The starting design was a 63-residue, three-helix minibinder set against a putative DNA-binding protein from Shewanella. All structures and binding effects described here were computed rather than measured.

Target sequence: MKITQVSATLMAALFSLSVYAGEVSSQSKAPHKKVNINQVQQLNVNINTSSIEQLVLLKGIGESKAKAIVEYRESNGKFMAIGDLSKVKGIGAKLVDKNRLFLSL

Starting binder: SPPSDRELRRILEELIRVMARIAARRPGREARRKLRVARRLLRRGDLAKAENAVLIFLIQYPQ

In silico complex, binder last:
Amino acid sequence: MKITQVSATLMAALFSLSVYAGEVSSQSKAPHKKVNINQVQQLNVNINTSSIEQLVLLKGIGESKAKAIVEYRESNGKFMAIGDLSKVKGIGAKLVDKNRLFLSL
Amino acid sequence: SPPSDRELRRILEELIRVMARIAARRPGREARRKLRVARRLLRRGDLAKAENAVLIFLIQYPQ
């Protein structure tokens, strides 16, 4: 089936990168372990620290909405919950939910 | 053992070619914008951010 071809490629890529990150962590014997743990691959966009360039990776978030996110957090302080992203002009709860898998604080 | 930065770059280059094929089939600008971001990050050598851009894209746009 066609979806299995693309899905297999995607799964192989995600698996390879995830196993690589886990493999590095399991092979660390010294201080590298704590650094690797803090840098473990994350499929996340941090709404408090990510640049506009990273924010536009989110579905339905173009440059205008990404700028609005940055302006909001600069004016109002850090987001304290993922759901607070919906307080940004042009970003409703449905858009937040659509991206929730990728959002982090 | 983990891939070197050179090996990781090659993997990301291959995945970006997949992204390009997907983006070419999509209406609108969103997928092409994300492709441009991933290419730019890889060109800069920011492998961690390029990896994030590629993987998020591929999850968002399954075929």

The binder sat on the target mainly through helices 2 and 3. On helix 2, R40 and R44 formed salt bridges with target E53, while K34 rested on target L57. Helix 3 covered a largely hydrophobic surface, with L55 against target L14, L17 and L43, and with I56, I59 and Q60 gathered around target F102.

## Variant 1: L55->A

Binder L55, on helix 3, lay against target L14, L17 and L43. Cutting it back to alanine was predicted to improve binding, and this became the best design so far.

A55 only grazed target Q42 and L43, but the binder shifted. Its N52 gained a hydrogen bond to the backbone of target Q42, and its I56 reached target L57. The bulky leucine may have kept its neighbors from settling into place.

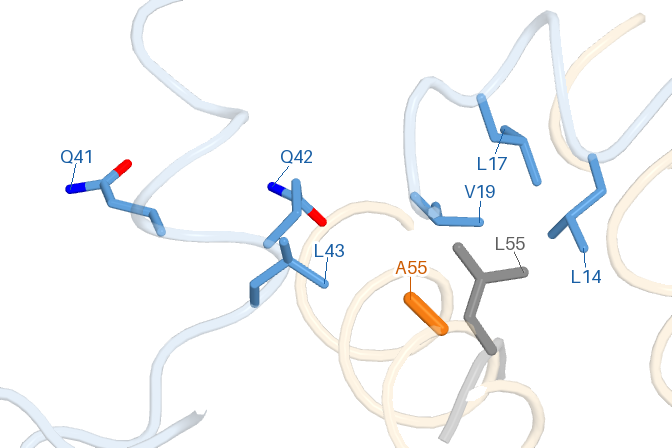
Binder L55->A near target L14, L17, Q42 and L43, with the old side chain gray, the new one orange and target residues blue. In every panel, a dashed line is a polar contact in that particular model; the description keeps to bonds found in a majority of the models.

## Variant 2: K49->I

Isoleucine replaced binder K49, which leaned on target Q54 from helix 3. The modelled interaction got much weaker.

I49 merely brushed target Q54 and L57. The binder moved, pulling its K34 and V37 off target L57, breaking its R40 salt bridge and bringing its D46 near target E53. The lysine's positive charge may have helped between these acidic groups.

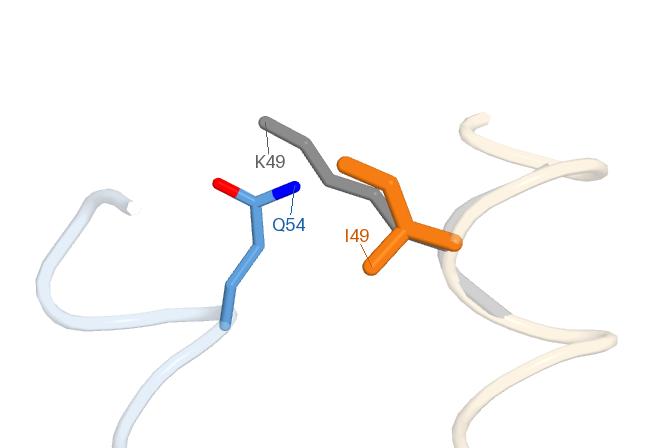
Binder K49->I beside target Q54, with the old binder overlaid on the new pose.

## Variant 3: L12->R, R33->N, V37->S, I56->V

Binder V37 and I56 both touched target L57, and I56 also met target F102. Binder R33 skimmed target V56, I61 and G62, while L12 had no consistent partner. The calculation strongly disfavored the four swaps together.

No reliable pose emerged. Thinner hydrophobic cover over target L57 is one possible cause, but no single swap can be blamed.

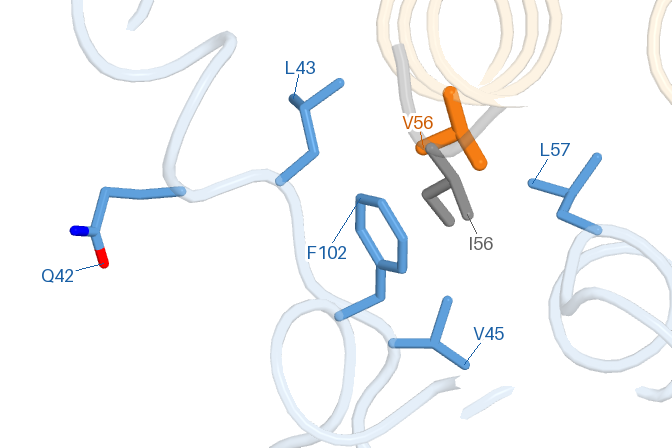
Binder I56->V among target L43, L57 and F102.

## Variant 4: L8->E, I11->M, K34->F, R44->Y

On binder helix 1, L8 grazed target L17 and I11 rested on target A13. On helix 2, K34 lay against target L57 and hydrogen-bonded to its backbone, while R44 paired with target E53. This variant was predicted to bind far worse.

The binder could not be placed with confidence. Phenylalanine cannot form a side-chain hydrogen bond, nor tyrosine a salt bridge, though either helix 1 swap might also have contributed.

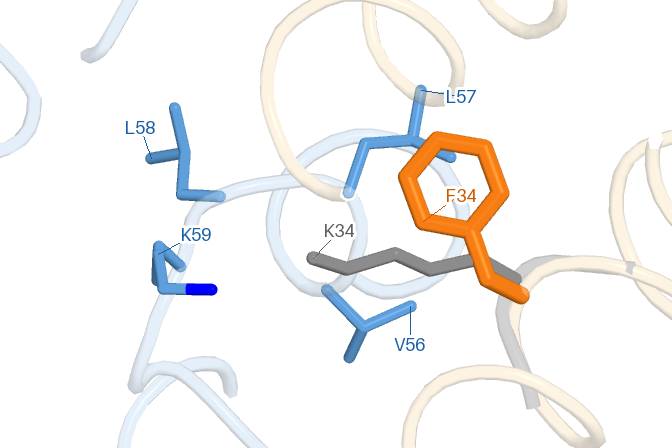
Binder K34->F near target V56, L57 and K59, with the variant overlaid on the earlier design's pose.

## Variant 5: I56->F

Binder I56 sat against target L57 and F102. An aromatic ring in its place was predicted to be highly deleterious.

F56 kept both partners and added target L43, N44 and V45. The binder shifted and made other new contacts, including a salt bridge from K49 to target E53, but lost the R40 bridge and the packing of K34 and V37 against target L57. The larger ring probably gained its contacts at the expense of helix 2.

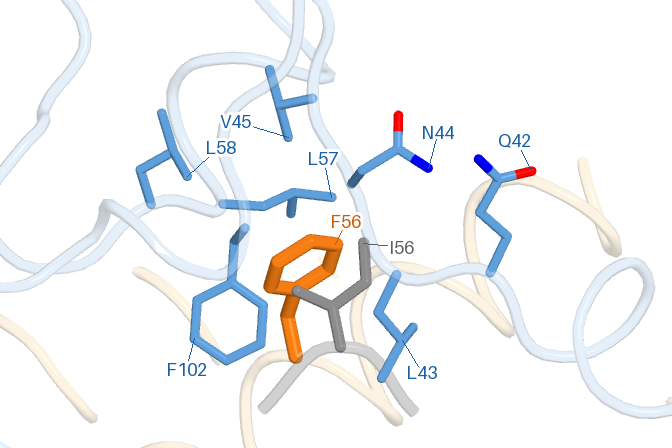
Binder I56->F surrounded by target L43, N44, V45, L57 and F102.

## Variant 6: R44->K

This swap kept the positive charge of binder R44, a salt-bridge partner of target E53. It was predicted to impair binding severely.

K44 still paired with target E53, although the pose moved. Arginine's longer reach and broader charged group may matter, but the contacts do not explain so large a loss.

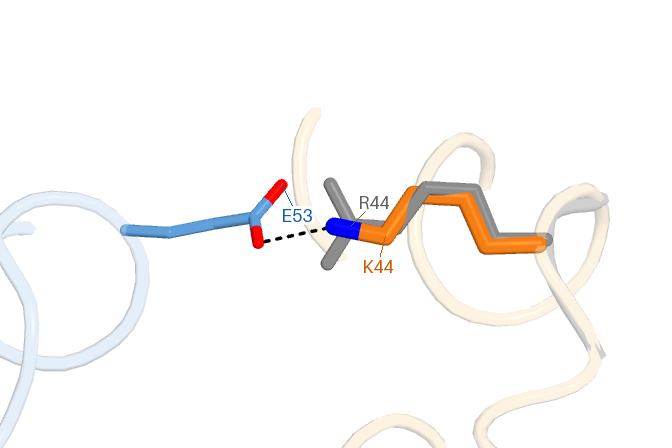
Binder R44->K and target E53, with the old binder superimposed on the new pose.

## Variant 7: V18->I

Binder V18, on helix 1, made only glancing contact with target V6. Isoleucine here was predicted to be roughly neutral and was not carried forward.

I18 found no lasting partner, suggesting that its extra carbon had little to offer at the edge of the interface.

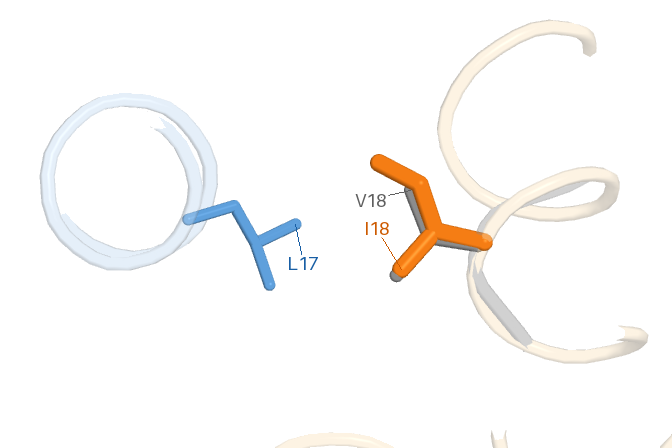
Binder V18->I and target L17, with the old binder overlaid on the new pose.

## Variant 8: K34->Y

Tyrosine replaced binder K34, which both pressed against target L57 and hydrogen-bonded to its backbone. The modelled interaction became far weaker.

There was no trustworthy pose to inspect. Lysine offers a slim, flexible stalk for packing and an amine that can reach backbone carbonyls, a combination that a rigid ring probably could not reproduce here.

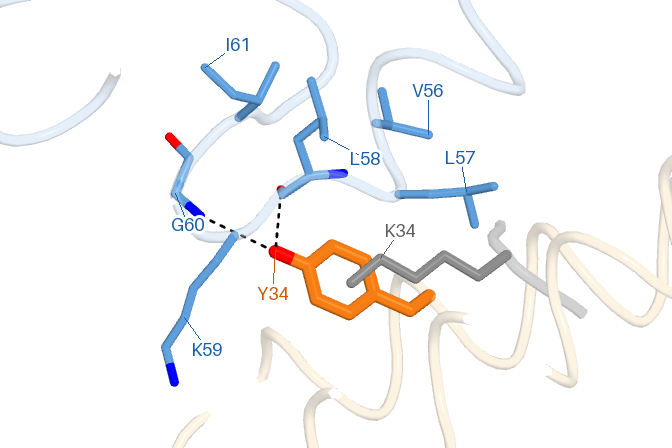
Binder K34->Y alongside the target stretch from V56 to I61.

## Variant 9: R40->W

Binder R40 shared target E53 with R44, a helical turn away. With tryptophan at position 40, the design was predicted to bind much worse.

W40 made no stable contact, and the shifted binder lost the R44 salt bridge too. Removing one charge and adding bulk apparently disrupted the whole arrangement around target E53.

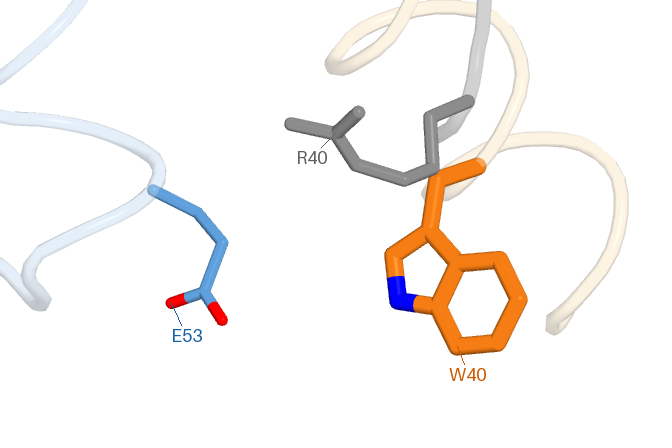
Binder R40->W with target E53.

## Variant 10: N52->F

From helix 3, binder N52 hydrogen-bonded to the backbone of target Q42 and N44. Phenylalanine was disfavored by the calculation.

F52 lay against target L43, N44, V45 and L57, while the pose moved and binder K49 left target Q54. The new hydrophobic contacts seemingly did not repay the loss of asparagine's hydrogen bonds.

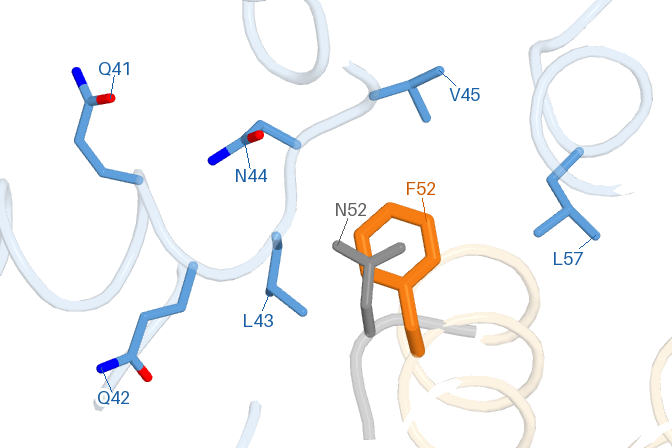
Binder N52->F near target Q42, L43, N44, V45 and L57.

## Variant 11: L15->I, E30->R, A55->V, Q60->I

Binder L15 touched target L10 and L14, and A55 skimmed target Q42 and L43. Binder E30 and Q60 hydrogen-bonded to the target backbone at G60 and L57 respectively, with Q60 also meeting target F102. Together the swaps greatly weakened the modelled interaction.

V55 now rested on target L43 and I60 on target K59 and F102, but I15 only brushed target A13 and R30 had no regular partner. Losing the hydrogen bonds from E30 and Q60 may have hurt, even though binder K34 gained others. The individual effects could not be separated.

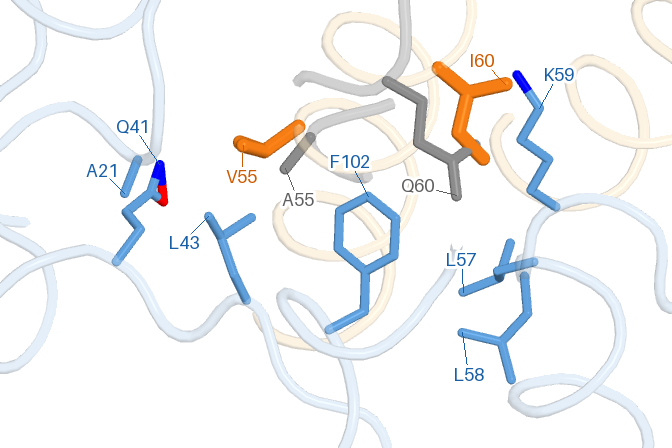
Binder Q60->I and A55->V with target L43, L57, K59 and F102.

## Variant 12: L15->I, R40->M, A48->L, A53->L

Binder L15 lay on target L10 and L14, and R40 paired with target E53. On helix 3, A48 grazed target Q42 and A53 sat against target L57. The combination was predicted to be strongly deleterious.

No dependable placement was found. Methionine cannot keep the salt bridge, and leucines may crowd spaces that suited alanine, but neither explanation was tested alone.

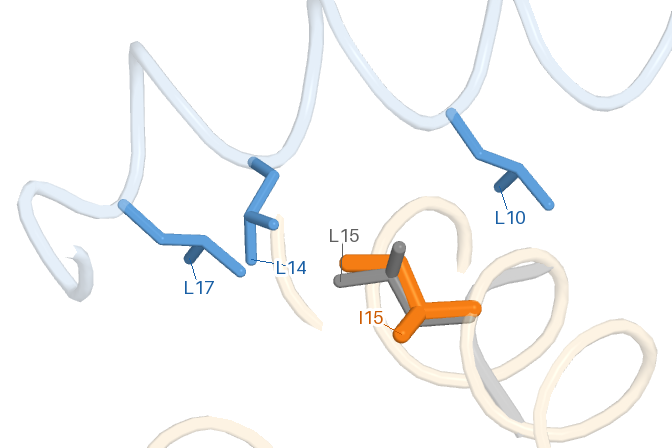
Binder L15->I near target L10, L14 and L17, with the variant superimposed on the earlier design's pose.

## Variant 13: I59->V

Binder I59, late in helix 3, touched target F102. Valine was predicted to be beneficial, and it joined A55 in the best design so far.

V59 still met target F102. A branched side chain one carbon smaller may fit more comfortably against the ring, though the contacts revealed no clear reason for the gain.

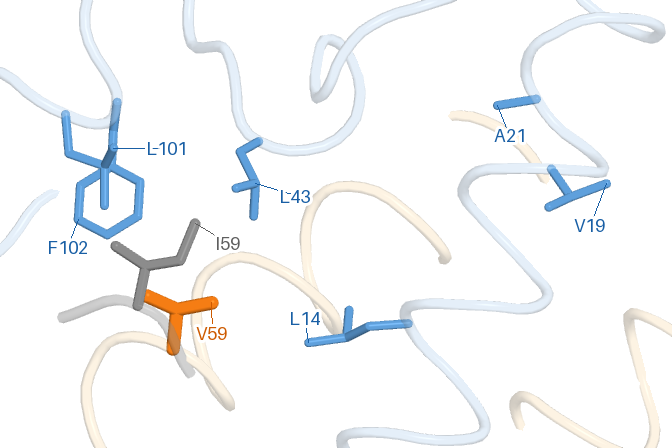
Binder I59->V near target L43, L101 and F102.

## Variant 14: L58->S

Small, polar serine replaced binder L58, which rested on target L10. Predicted binding stayed about the same, and the swap was not kept.

S58 made only a faint contact with target M11. The leucine's hydrophobic contact therefore seemed to contribute little.

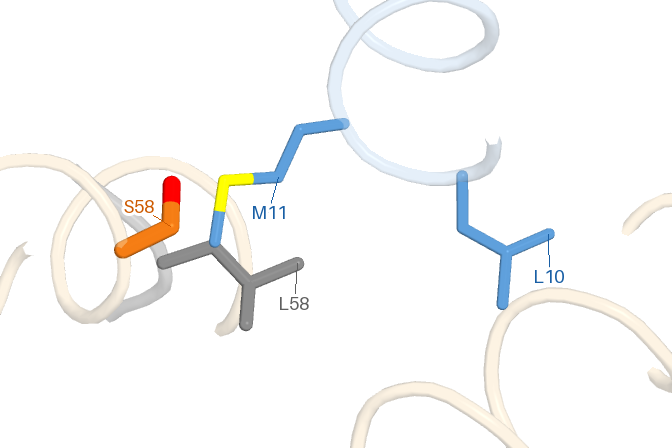
Binder L58->S beside target L10 and M11.

## Variant 15: R21->V, K34->F, N52->D, I56->V

Binder R21 had no consistent target contact, while K34 touched target L57. Binder N52 bonded to the backbone of target Q42 and N44, and I56 nestled among target L43, L57 and F102. These swaps were predicted to impair binding heavily.

The pose was left uncertain. The ring at position 34 is a suspect, given the tyrosine result, and aspartate lacks the amide that lets asparagine donate hydrogen bonds. Their shares of the loss remained unknown.

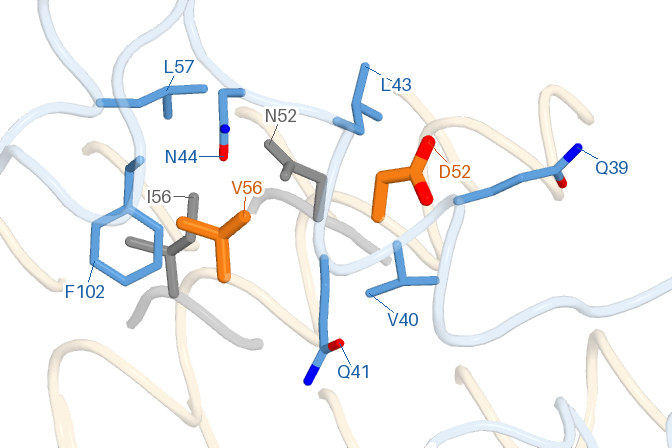
Binder N52->D and I56->V with target L43, N44, L57 and F102.

## Variant 16: R21->P, I22->T, A53->V, Y61->I

Of these binder residues, only A53 made steady contact, against target L57. The variant was predicted to bind far worse.

It yielded no convincing pose. Proline may have disturbed helix 1, or valine may have crowded target L57, but the combined swaps left the cause open.

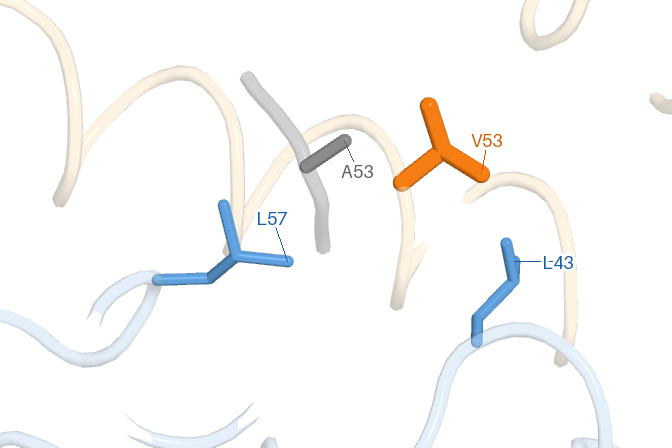
Binder A53->V next to target L43 and L57.

## Variant 17: E14->R, L41->Y, E51->Q, L58->E

Binder L41 lay against target E53, E51 against target L17, and L58 against target L10. Binder E14 had no lasting partner. The calculation favored this set, making it the best design so far.

Y41 hydrogen-bonded to target E53 and leaned on both E53 and Q54. Q51 touched and hydrogen-bonded to target Q42. E58 stayed on target L10, R14 remained unengaged, and binder R33 lost a hydrogen bond to the backbone of target I61. The new polar contacts plausibly helped, though no swap can be credited alone.

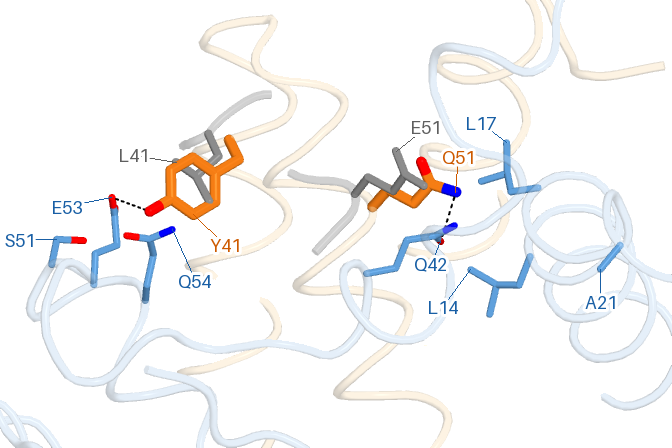
Binder L41->Y and E51->Q with target L17, Q42, E53 and Q54.

## What this target wants

The overall best was variant 17, carrying E14->R, L41->Y, E51->Q, L55->A, L58->E and I59->V. It had a confidently modelled interface and was predicted to bind far better than the starting design.

Final binder: SPPSDRELRRILERLIRVMARIAARRPGREARRKLRVARRYLRRGDLAKAQNAVAIFEVQYPQ

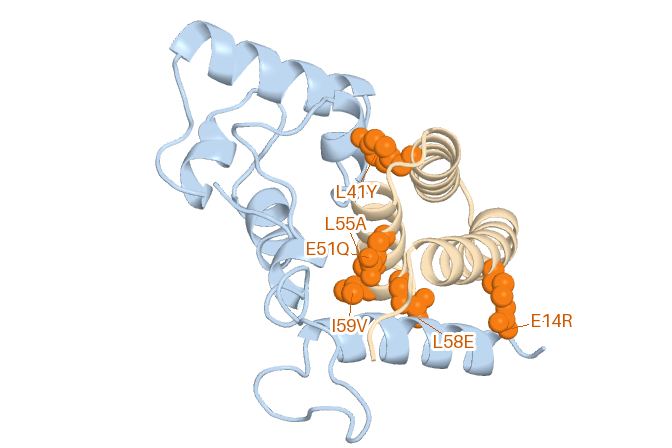
The whole final complex, with the target pale blue, the binder pale orange and side chains that differ from the start as orange spheres.

The predictions favor a helix 2 that surrounds target E53 with arginines at binder positions 40 and 44, possibly helped by tyrosine at 41. They also favor lysines at binder positions 34 and 49, against target L57 and Q54 respectively.

On helix 3, they favor modest hydrophobic side chains over target L43, L57 and F102: isoleucine at 56, valine at 59 and a small alanine at 55. Asparagine at 52 suits the target's exposed backbone. Binder E30 and Q60 also bond to backbone, and V37 and A53 cover target L57, although these were only changed in groups. Binder positions 18 and 58 appear more forgiving.

The predictions argue against aromatic rings at binder positions 34, 40, 52 and 56, against isoleucine at 49, and even against lysine at 44. They favor side chains sized to let both helices sit on the target together, since extra contacts at one position can cost the binder others elsewhere.